# Tuning a nanobody against a Corynebacterium DUF3000 protein

The starting design is a 116-residue nanobody with no reliably predicted placement on its target, a DUF3000 domain-containing protein from Corynebacterium. Every structure and every effect on binding described here is computed, not measured.

Target sequence: MEVSADLSVLLVTQEWAKSLEALPEELRARGFEPLSIFTLQVAEETSESSPLAQEYRFKSGQWPQGIPVWRLIVNGETTQPLATVASSVADCLPPAASWVGSAEIGFTEMGLGAPAVWRADSGL

Starting nanobody: QLQLVESGGGLVQAGGSLRLSCTASGSYFLMGWFRQGPGKEREFVAYIKVSSGYTYYADSVKGRFTISRDNAKNTLYLQMNSLKSEDTAVYYCAATSDDDDGVTVWGKGTRVTVSS

Backbone model:
């Protein structure tokens, strides 16, 4: 089944960079075959009313300050139920990450208006 | 409106088990458990995202506690195994509503005492 996961993630920049480097292998370890990965920073921080801020506060007791918001799109193939795809992708992120998102059948072809930060090998 | 009612607290010996329940009314996207031990600040225990079933645990309870939810009954559970004296606390259910303002509602708490 070809799917696209689309997540918004609250995570400090150094941890985000590490997570992206590991993401293809972490996805494969979970039975998700990544084809392409897109990301960009969409904000330098989030508002206190956002679901990301609420999740962060829920686990830390503090509102997030100066923690960027990232958008992540992962196209790939999996046999997992569609309803579990977004949380399975999120499981590849560090415990400190707060996230919201969903998955759909099919690929997100336009990405985030920028080149993919990772693609499967050139044969496909 | 969100209303949360906890139950299942009590006295239990170290190494024992206890299950807490929290019956909720209303709509929410995040539910969880917090606790406050004697002379301590309230601390996070676990949460579940309602739509996906995603769970997250504090390091101090990981592997011993299991959070779960019965969607049909709108009830949140916390299964506590291998209880230790440091687990003694008042346990609070909390939930965050679906709307963008994200108001967190708290239960009144249920007391858990772990004796040695």
């Amino acid at each position: 089944m070809e799917v696209s996961a689309d997540l918004s993630v609250l995570l400090v920049t150094q941890e985000w960079a590490k997570s992206l480097e590991a993401l293809p292998e972490e996805l494969r370890a979970r039975g998700f075959e990544p084809l392409s990965i897109f990301t960009l920073q969409v904000a330098e921080e989030t508002s206190e009313s956002s679901p990301l801020a609420q999740e962060y506060r829920f686990k830390s007791g503090q509102w997030p300050q100066g923690i960027p918001v990232w958008r992540l799109i992962v196209n790939g193939e999996t046999t997992q139920p569609l309803a579990t795809v977004a949380s399975s992708v999120a499981d590849c992120l560090p415990p400190a990450a707060s996230w919201v998102g969903s998955a759909e059948i099919g690929f997100t072809e336009m990405g985030l208006g920028a080149p993919a930060v990772w693609r499967a090998d050139s044969g496909l | 409106q969100l209303q949360l009612v906890e139950s299942g607290g009590g006295l239990v010996q170290a190494g024992g088990s206890l299950r807490l329940s929290c019956t909720a009314s209303g709509s929410y996207f995040l539910m969880g458990w917090f606790r406050q031990g004697p002379g301590k600040e309230r601390e996070f225990v676990a949460y579940i995202k309602v739509s996906s079933g995603y769970t997250y645990y504090a390091d101090s309870v990981k592997g011993r506690f299991t959070i779960s939810r019965d969607n049909a009954k709108n009830t949140l559970y916390l299964q506590m195994n291998s209880l230790k004296s440091e687990d003694t606390a008042v346990y609070y259910c909390a939930a965050t509503s679906d709307d963008d303002d994200g108001v967190t509602v708290w239960g009144k708490g249920t007391r858990v005492t772990v004796s040695s």

Numbering runs sequentially along each chain, without an antibody scheme. Each step makes replacements in the template, meaning the best nanobody so far.

## p.Tyr54Asn/p.Gly102Leu

This pair of replacements far outperforms the starting design in silico and becomes the template. The nanobody now has a defined pose. Its Asn54, in CDR2, rests on a target helix, hydrogen-bonding to the Ser87 backbone and to Asp91. Its Leu102, in CDR3, supplies a nonpolar side chain against target Pro51 and Gln54 on another helix. This step alone cannot divide the credit between them.

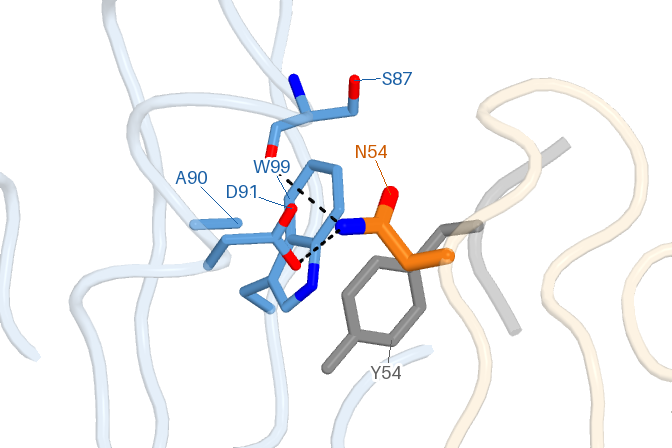
The p.Tyr54Asn site, with the old side chain gray, the new one orange, and target Ser87, Ala90, Asp91 and Trp99 blue. Only one of the repeated predictions is pictured each time, with dashes for its possible hydrogen bonds; only those that persist from model to model count as bonds in the text.

## p.Lys49Trp

Tryptophan at nanobody position 49 is predicted to impair binding severely, so lysine stays. The lysine forms a salt bridge with target Glu55 and a hydrogen bond to the target Trp99 backbone, while lying against both residues. With tryptophan, no reliable pose remains. A bulky, neutral indole probably cannot serve a site suited to a slender, positively charged chain.

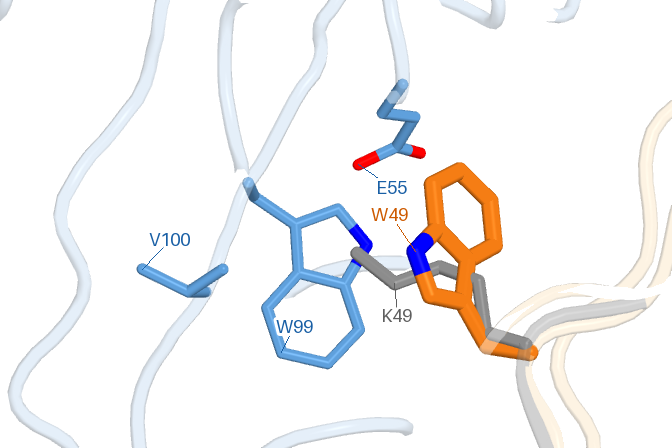
The p.Lys49Trp variant overlaid on the template pose, beside target Glu55, Trp99 and Val100.

## p.Asn54Gln

Lengthening nanobody Asn54 to glutamine underperforms badly in silico and is dropped. The amide group survives, yet the complex loses its defined arrangement. The hydrogen bonds to target Ser87 and Asp91 seem to depend on precisely where that amide sits.

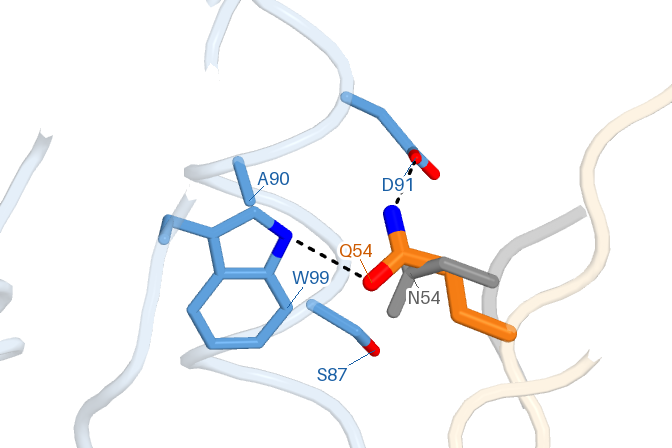
The p.Asn54Gln site with target Ser87, Ala90, Asp91 and Trp99.

## p.Phe29Leu

Leucine in place of Phe29, in CDR1, is predicted to impair binding greatly, and the template stands. Either side chain touches target Pro51, so the local contacts explain little. Farther away, nanobody Asn54 loses its hydrogen bond to the target Ser87 backbone, suggesting that the ring helps seat the whole nanobody.

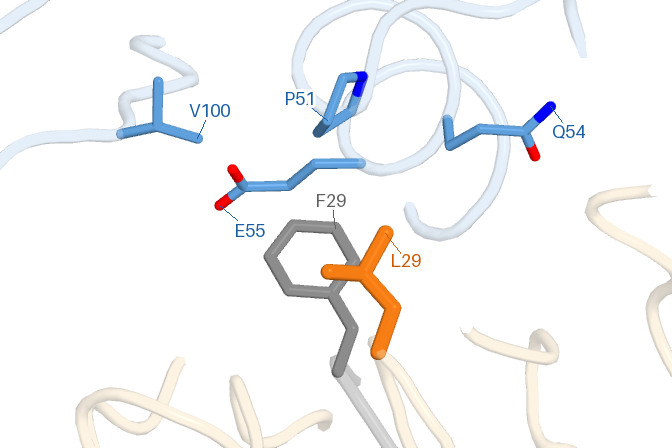
The p.Phe29Leu site with target Pro51, Gln54, Glu55 and Val100.

## p.Asn54Tyr

Restoring tyrosine at nanobody position 54 underperforms the template in silico and is not kept. The ring lies against target Ser87, Ala90 and Trp99 but lacks asparagine's hydrogen bonds. Nanobody Tyr56 gains contact with target Pro95, and nanobody Leu102 with target Ser49 and Ser50. Meanwhile, target Trp99 loses its packing with nanobody Ser52 and its hydrogen bond with nanobody Tyr56. Added packing apparently does not repay the lost polar contacts.

This variant also separates the opening pair: Leu102 alone is enough to give the nanobody a pose, and Asn54 adds a predicted benefit of its own.

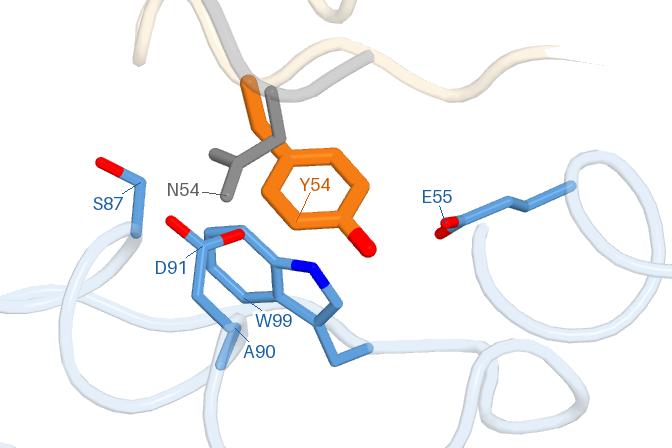
The p.Asn54Tyr site with target Ser87, Ala90, Asp91 and Trp99.

## p.Leu30Tyr

With tyrosine replacing Leu30 in CDR1, the design underperforms by a wide margin in silico, so leucine remains. Leucine nestles against Glu55 and Phe58 on the target helix, whereas the variant cannot be placed with confidence. The longer, rigid ring may simply not fit.

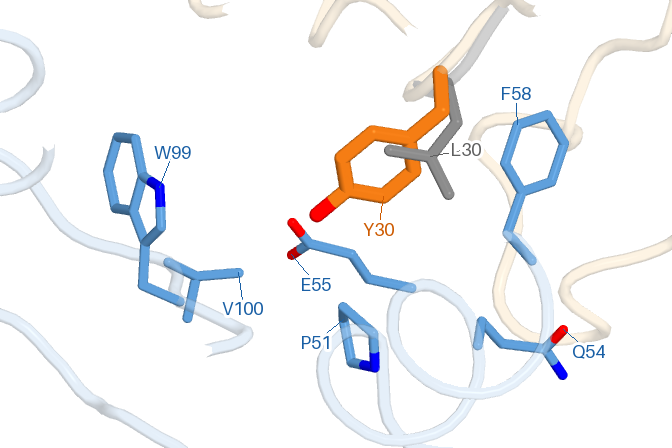
The p.Leu30Tyr variant overlaid on the template pose, near target Pro51, Glu55, Phe58 and Trp99.

## p.Ser52Val

Valine for Ser52 in CDR2 is predicted to improve binding and joins the template. Both residues sit against target Trp99, so the partner is unchanged. The likely gain is in the quality of the contact, since valine's methyl groups suit an indole surface better than a small polar side chain does.

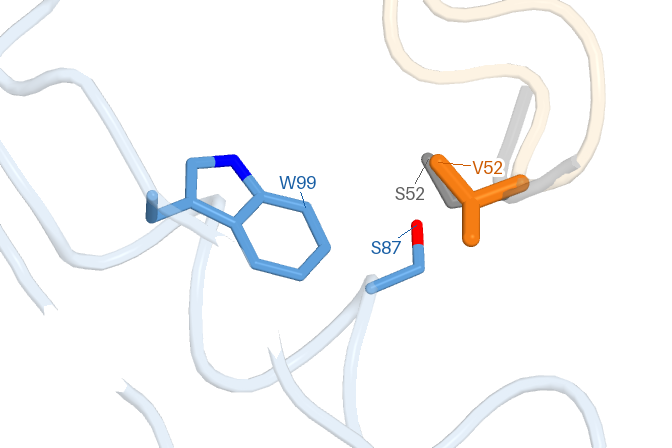
The p.Ser52Val site with target Ser87 and Trp99.

## p.Tyr56Trp/p.Leu102Asp

Together these replacements are predicted to impair binding sharply, and neither is retained. In the template, Tyr56 hydrogen-bonds to target Trp99, and Leu102 covers target Pro51 and Gln54. The variant has no dependable pose. Removing the hydroxyl or putting a charge against proline could each be costly, but their effects are not separated.

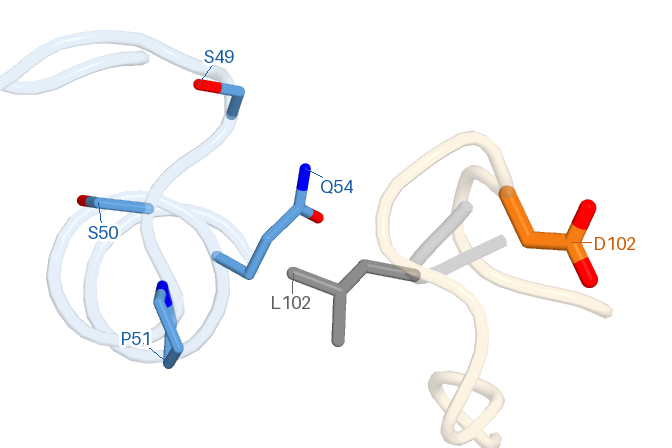
The p.Leu102Asp replacement overlaid on the template pose, with target Ser49, Ser50, Pro51 and Gln54.

## p.Tyr47Lys/p.Leu102Ile

This combination greatly underperforms in silico, leaving the template unchanged. Nanobody Tyr47, in the framework, hydrogen-bonds to target Glu55 and lies along target Glu55, Phe58 and Lys59. Lysine would remove the ring and bring like charges together, while isoleucine would reshape the contact with target Pro51 and Gln54. Either might explain why the nanobody no longer settles into place.

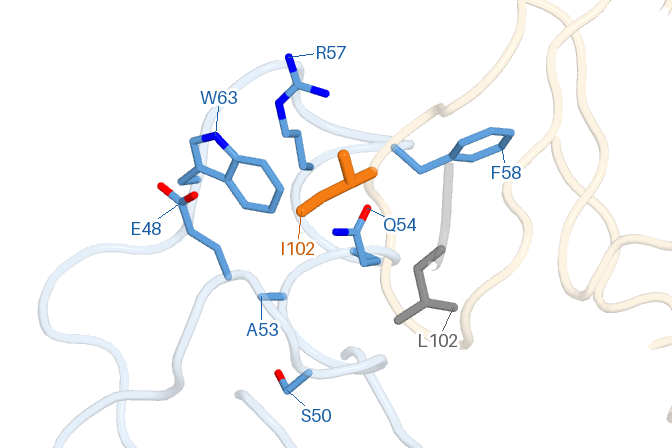
The p.Leu102Ile replacement overlaid on the template pose, near target Ser50, Ala53, Gln54 and Arg57.

## p.Tyr56Arg

Arginine at nanobody position 56 is predicted to impair binding heavily and is discarded. Tyrosine's hydrogen bond to target Trp99 disappears along with any convincing pose. A flexible cation is apparently a poor substitute for a ring that holds a hydroxyl in position.

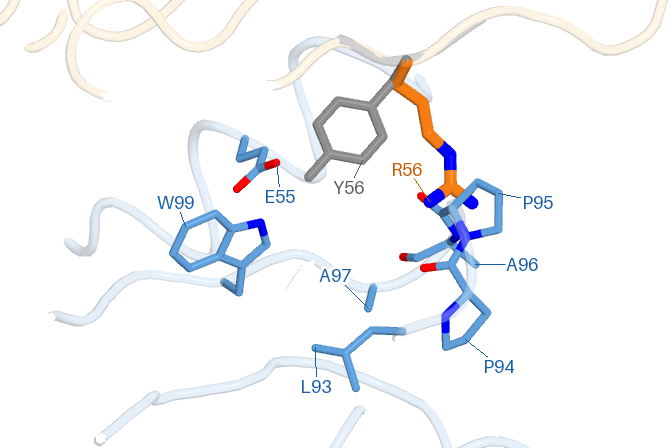
The p.Tyr56Arg variant overlaid on the template pose, near target Glu55, Pro95 and Trp99.

## p.Gly32Ala/p.Tyr47Phe

These two small replacements underperform drastically in silico, so the template keeps Gly32 and Tyr47. The variant finds no clear placement. Phenylalanine cannot make tyrosine's hydrogen bond to target Glu55, and alanine adds a methyl where glycine only grazes target Phe58. The missing hydroxyl, crowding or both could be responsible.

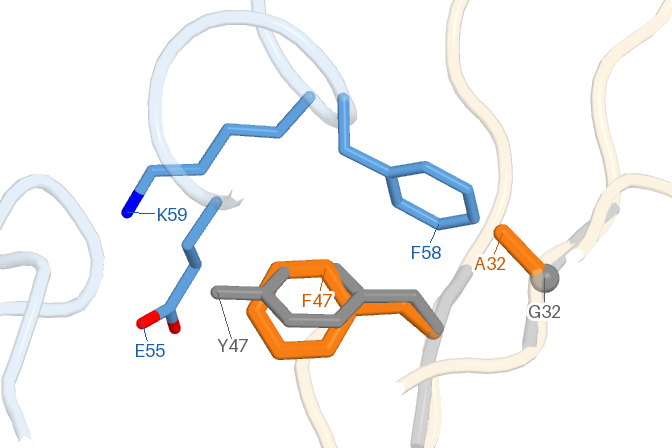
The p.Gly32Ala/p.Tyr47Phe variant overlaid on the template pose, with target Glu55, Phe58 and Lys59.

## p.Thr96Ile

Isoleucine for Thr96, at the start of CDR3, outperforms the template in silico and is carried forward. Threonine only brushes target Gln54 and Phe58, while isoleucine makes real contact with both, probably by filling the space with nonpolar bulk. Nanobody Phe29 also reaches target Val100, although nanobody Thr104 gives up its contact with target Phe58.

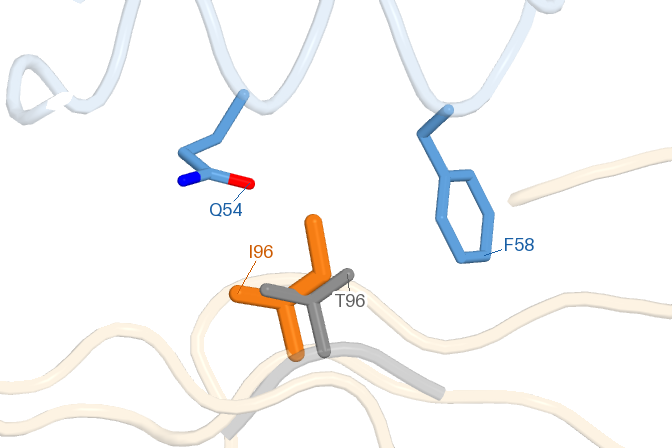
The p.Thr96Ile site with target Gln54 and Phe58.

## p.Phe29Tyr

Turning nanobody Phe29 into tyrosine is predicted to impair binding, and phenylalanine stays. The ring still meets target Pro51 and Val100, and its hydroxyl even adds a hydrogen bond to target Glu55. The contacts do not explain the loss, though burying a hydroxyl may cost more than this bond returns.

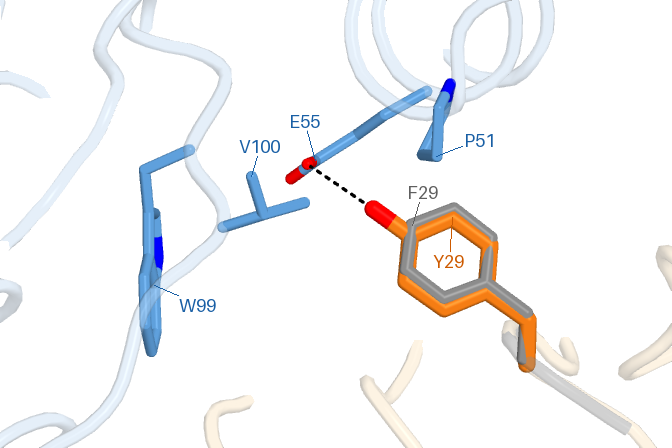
The p.Phe29Tyr site with target Pro51, Glu55, Trp99 and Val100.

## p.Val52Ser/p.Asn54Tyr

Returning both CDR2 positions to their starting residues underperforms in silico and is not adopted. Serine only skims target Ala83, Ser87 and Trp99. Tyrosine lies on target Ser87, Ala90 and Trp99, again without asparagine's hydrogen bonds. Nanobody Phe44, Tyr56 and Leu102 pick up contacts with target Phe58, Lys59 and Ser49, respectively. However, nanobody Phe29 leaves target Val100, and nanobody Tyr56 loses its bond to target Trp99. The result agrees with the earlier single replacements.

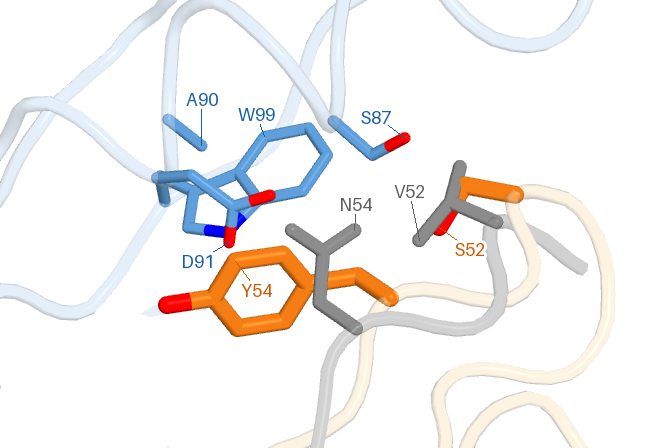
The p.Val52Ser/p.Asn54Tyr sites with target Ser87, Ala90, Asp91 and Trp99.

## p.Tyr47Thr

Threonine at nanobody position 47 is predicted to impair binding severely, so tyrosine is retained. It still touches target Phe58 and Lys59 but neither contacts nor hydrogen-bonds to target Glu55. The disturbance spreads: nanobody Lys49 loses packing against target Glu55, nanobody Phe29 against target Val100, and nanobody Asn54 loses its bond to the target Ser87 backbone. Tyrosine's reach appears to help align the entire interface.

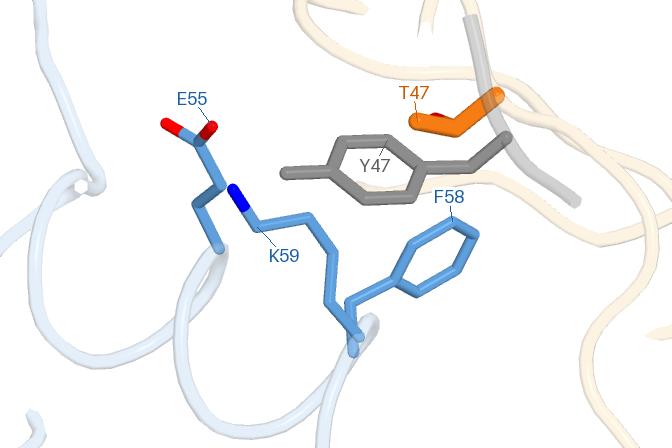
The p.Tyr47Thr site with target Glu55, Phe58 and Lys59.

## p.Ile96Val

Trimming nanobody Ile96 to valine performs about the same in silico, and the template keeps isoleucine. Valine holds target Phe58 but lets go of target Gln54, and nanobody Phe29 parts from target Val100. Those lost contacts therefore seem minor, pointing to nonpolar contact with target Phe58 as the useful feature here.

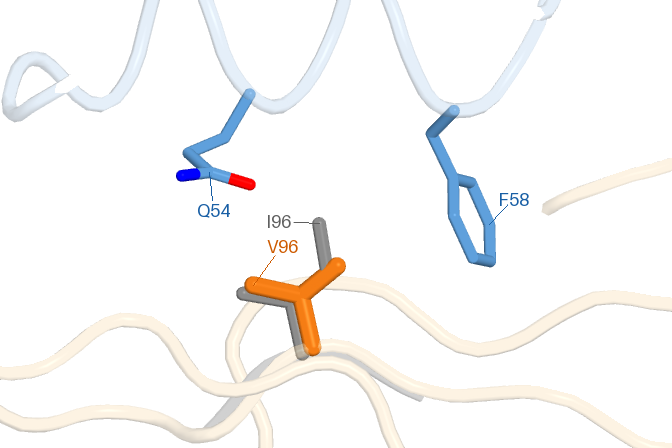
The p.Ile96Val site with target Gln54 and Phe58.

## p.Asn54Arg

Arginine at nanobody position 54 far underperforms the template in silico and is rejected. It touches target Ser87 and forms a salt bridge with target Asp91, but gives up the hydrogen bonds to target Ser87 and contact with target Trp99. Nanobody Phe29 also loses target Val100. Complementary charge seems unable to replace the fit of the short amide.

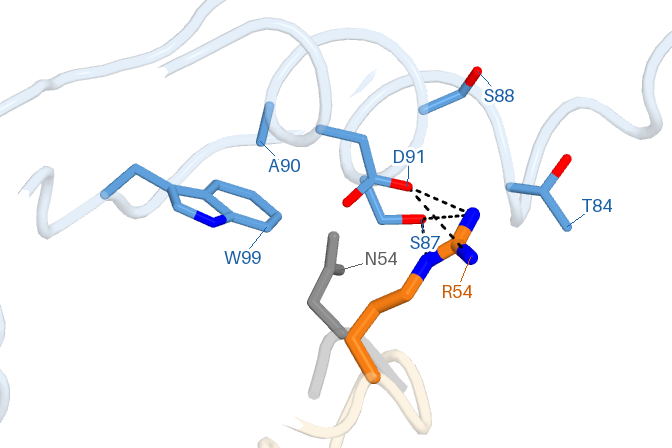
The p.Asn54Arg site with target Ser87, Ala90, Asp91 and Trp99.

## The resulting design

The best design is p.Ser52Val/p.Tyr54Asn/p.Thr96Ile/p.Gly102Leu. It far outperforms the start in silico, and its interface is predicted with confidence.

Final nanobody: QLQLVESGGGLVQAGGSLRLSCTASGSYFLMGWFRQGPGKEREFVAYIKVSVGNTYYADSVKGRFTISRDNAKNTLYLQMNSLKSEDTAVYYCAAISDDDDLVTVWGKGTRVTVSS

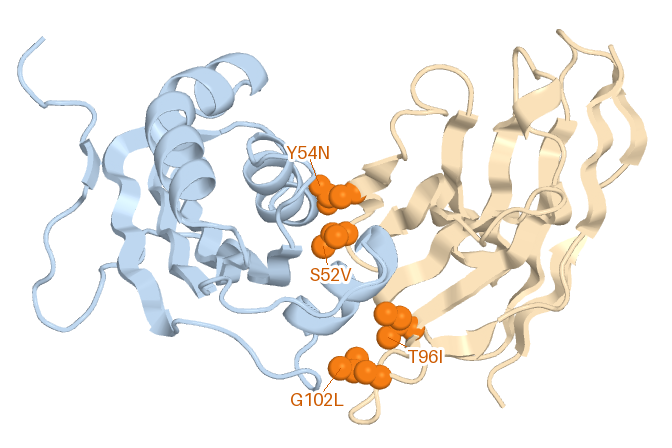
The final complex, with the target pale blue, the nanobody pale orange and side chains that differ from the start as orange spheres.

## What this target wants from a binder

Along the target helix running from Pro51 to Lys59, the predictions favor well-fitted nonpolar side chains. Nanobody Phe29 and Leu102 cover target Pro51. Nanobody Leu30, Phe34, Ala94 and Ile96 gather around target Phe58, with valine serving about equally at 96, and nanobody Phe44 meets target Lys59. Target Glu55 is best served by a tyrosine at nanobody position 47 and a lysine at 49.

Around target Trp99 and the helix bearing Ser87 and Asp91, the predictions favor a nanobody with a small hydrophobe at 52, asparagine at 54 and tyrosine at 56.

They disfavor glutamine, tyrosine or arginine at nanobody position 54, large rings at 30 or 49, leucine or tyrosine at 29, threonine at 47 and arginine at 56. Aspartate and isoleucine at 102 appear only in losing pairs, so their individual costs are unknown. In these models, a new hydrogen bond or salt bridge does not ensure a gain. What fares best is preserving the polar network and adding modest nonpolar bulk beside the target's aromatic residues.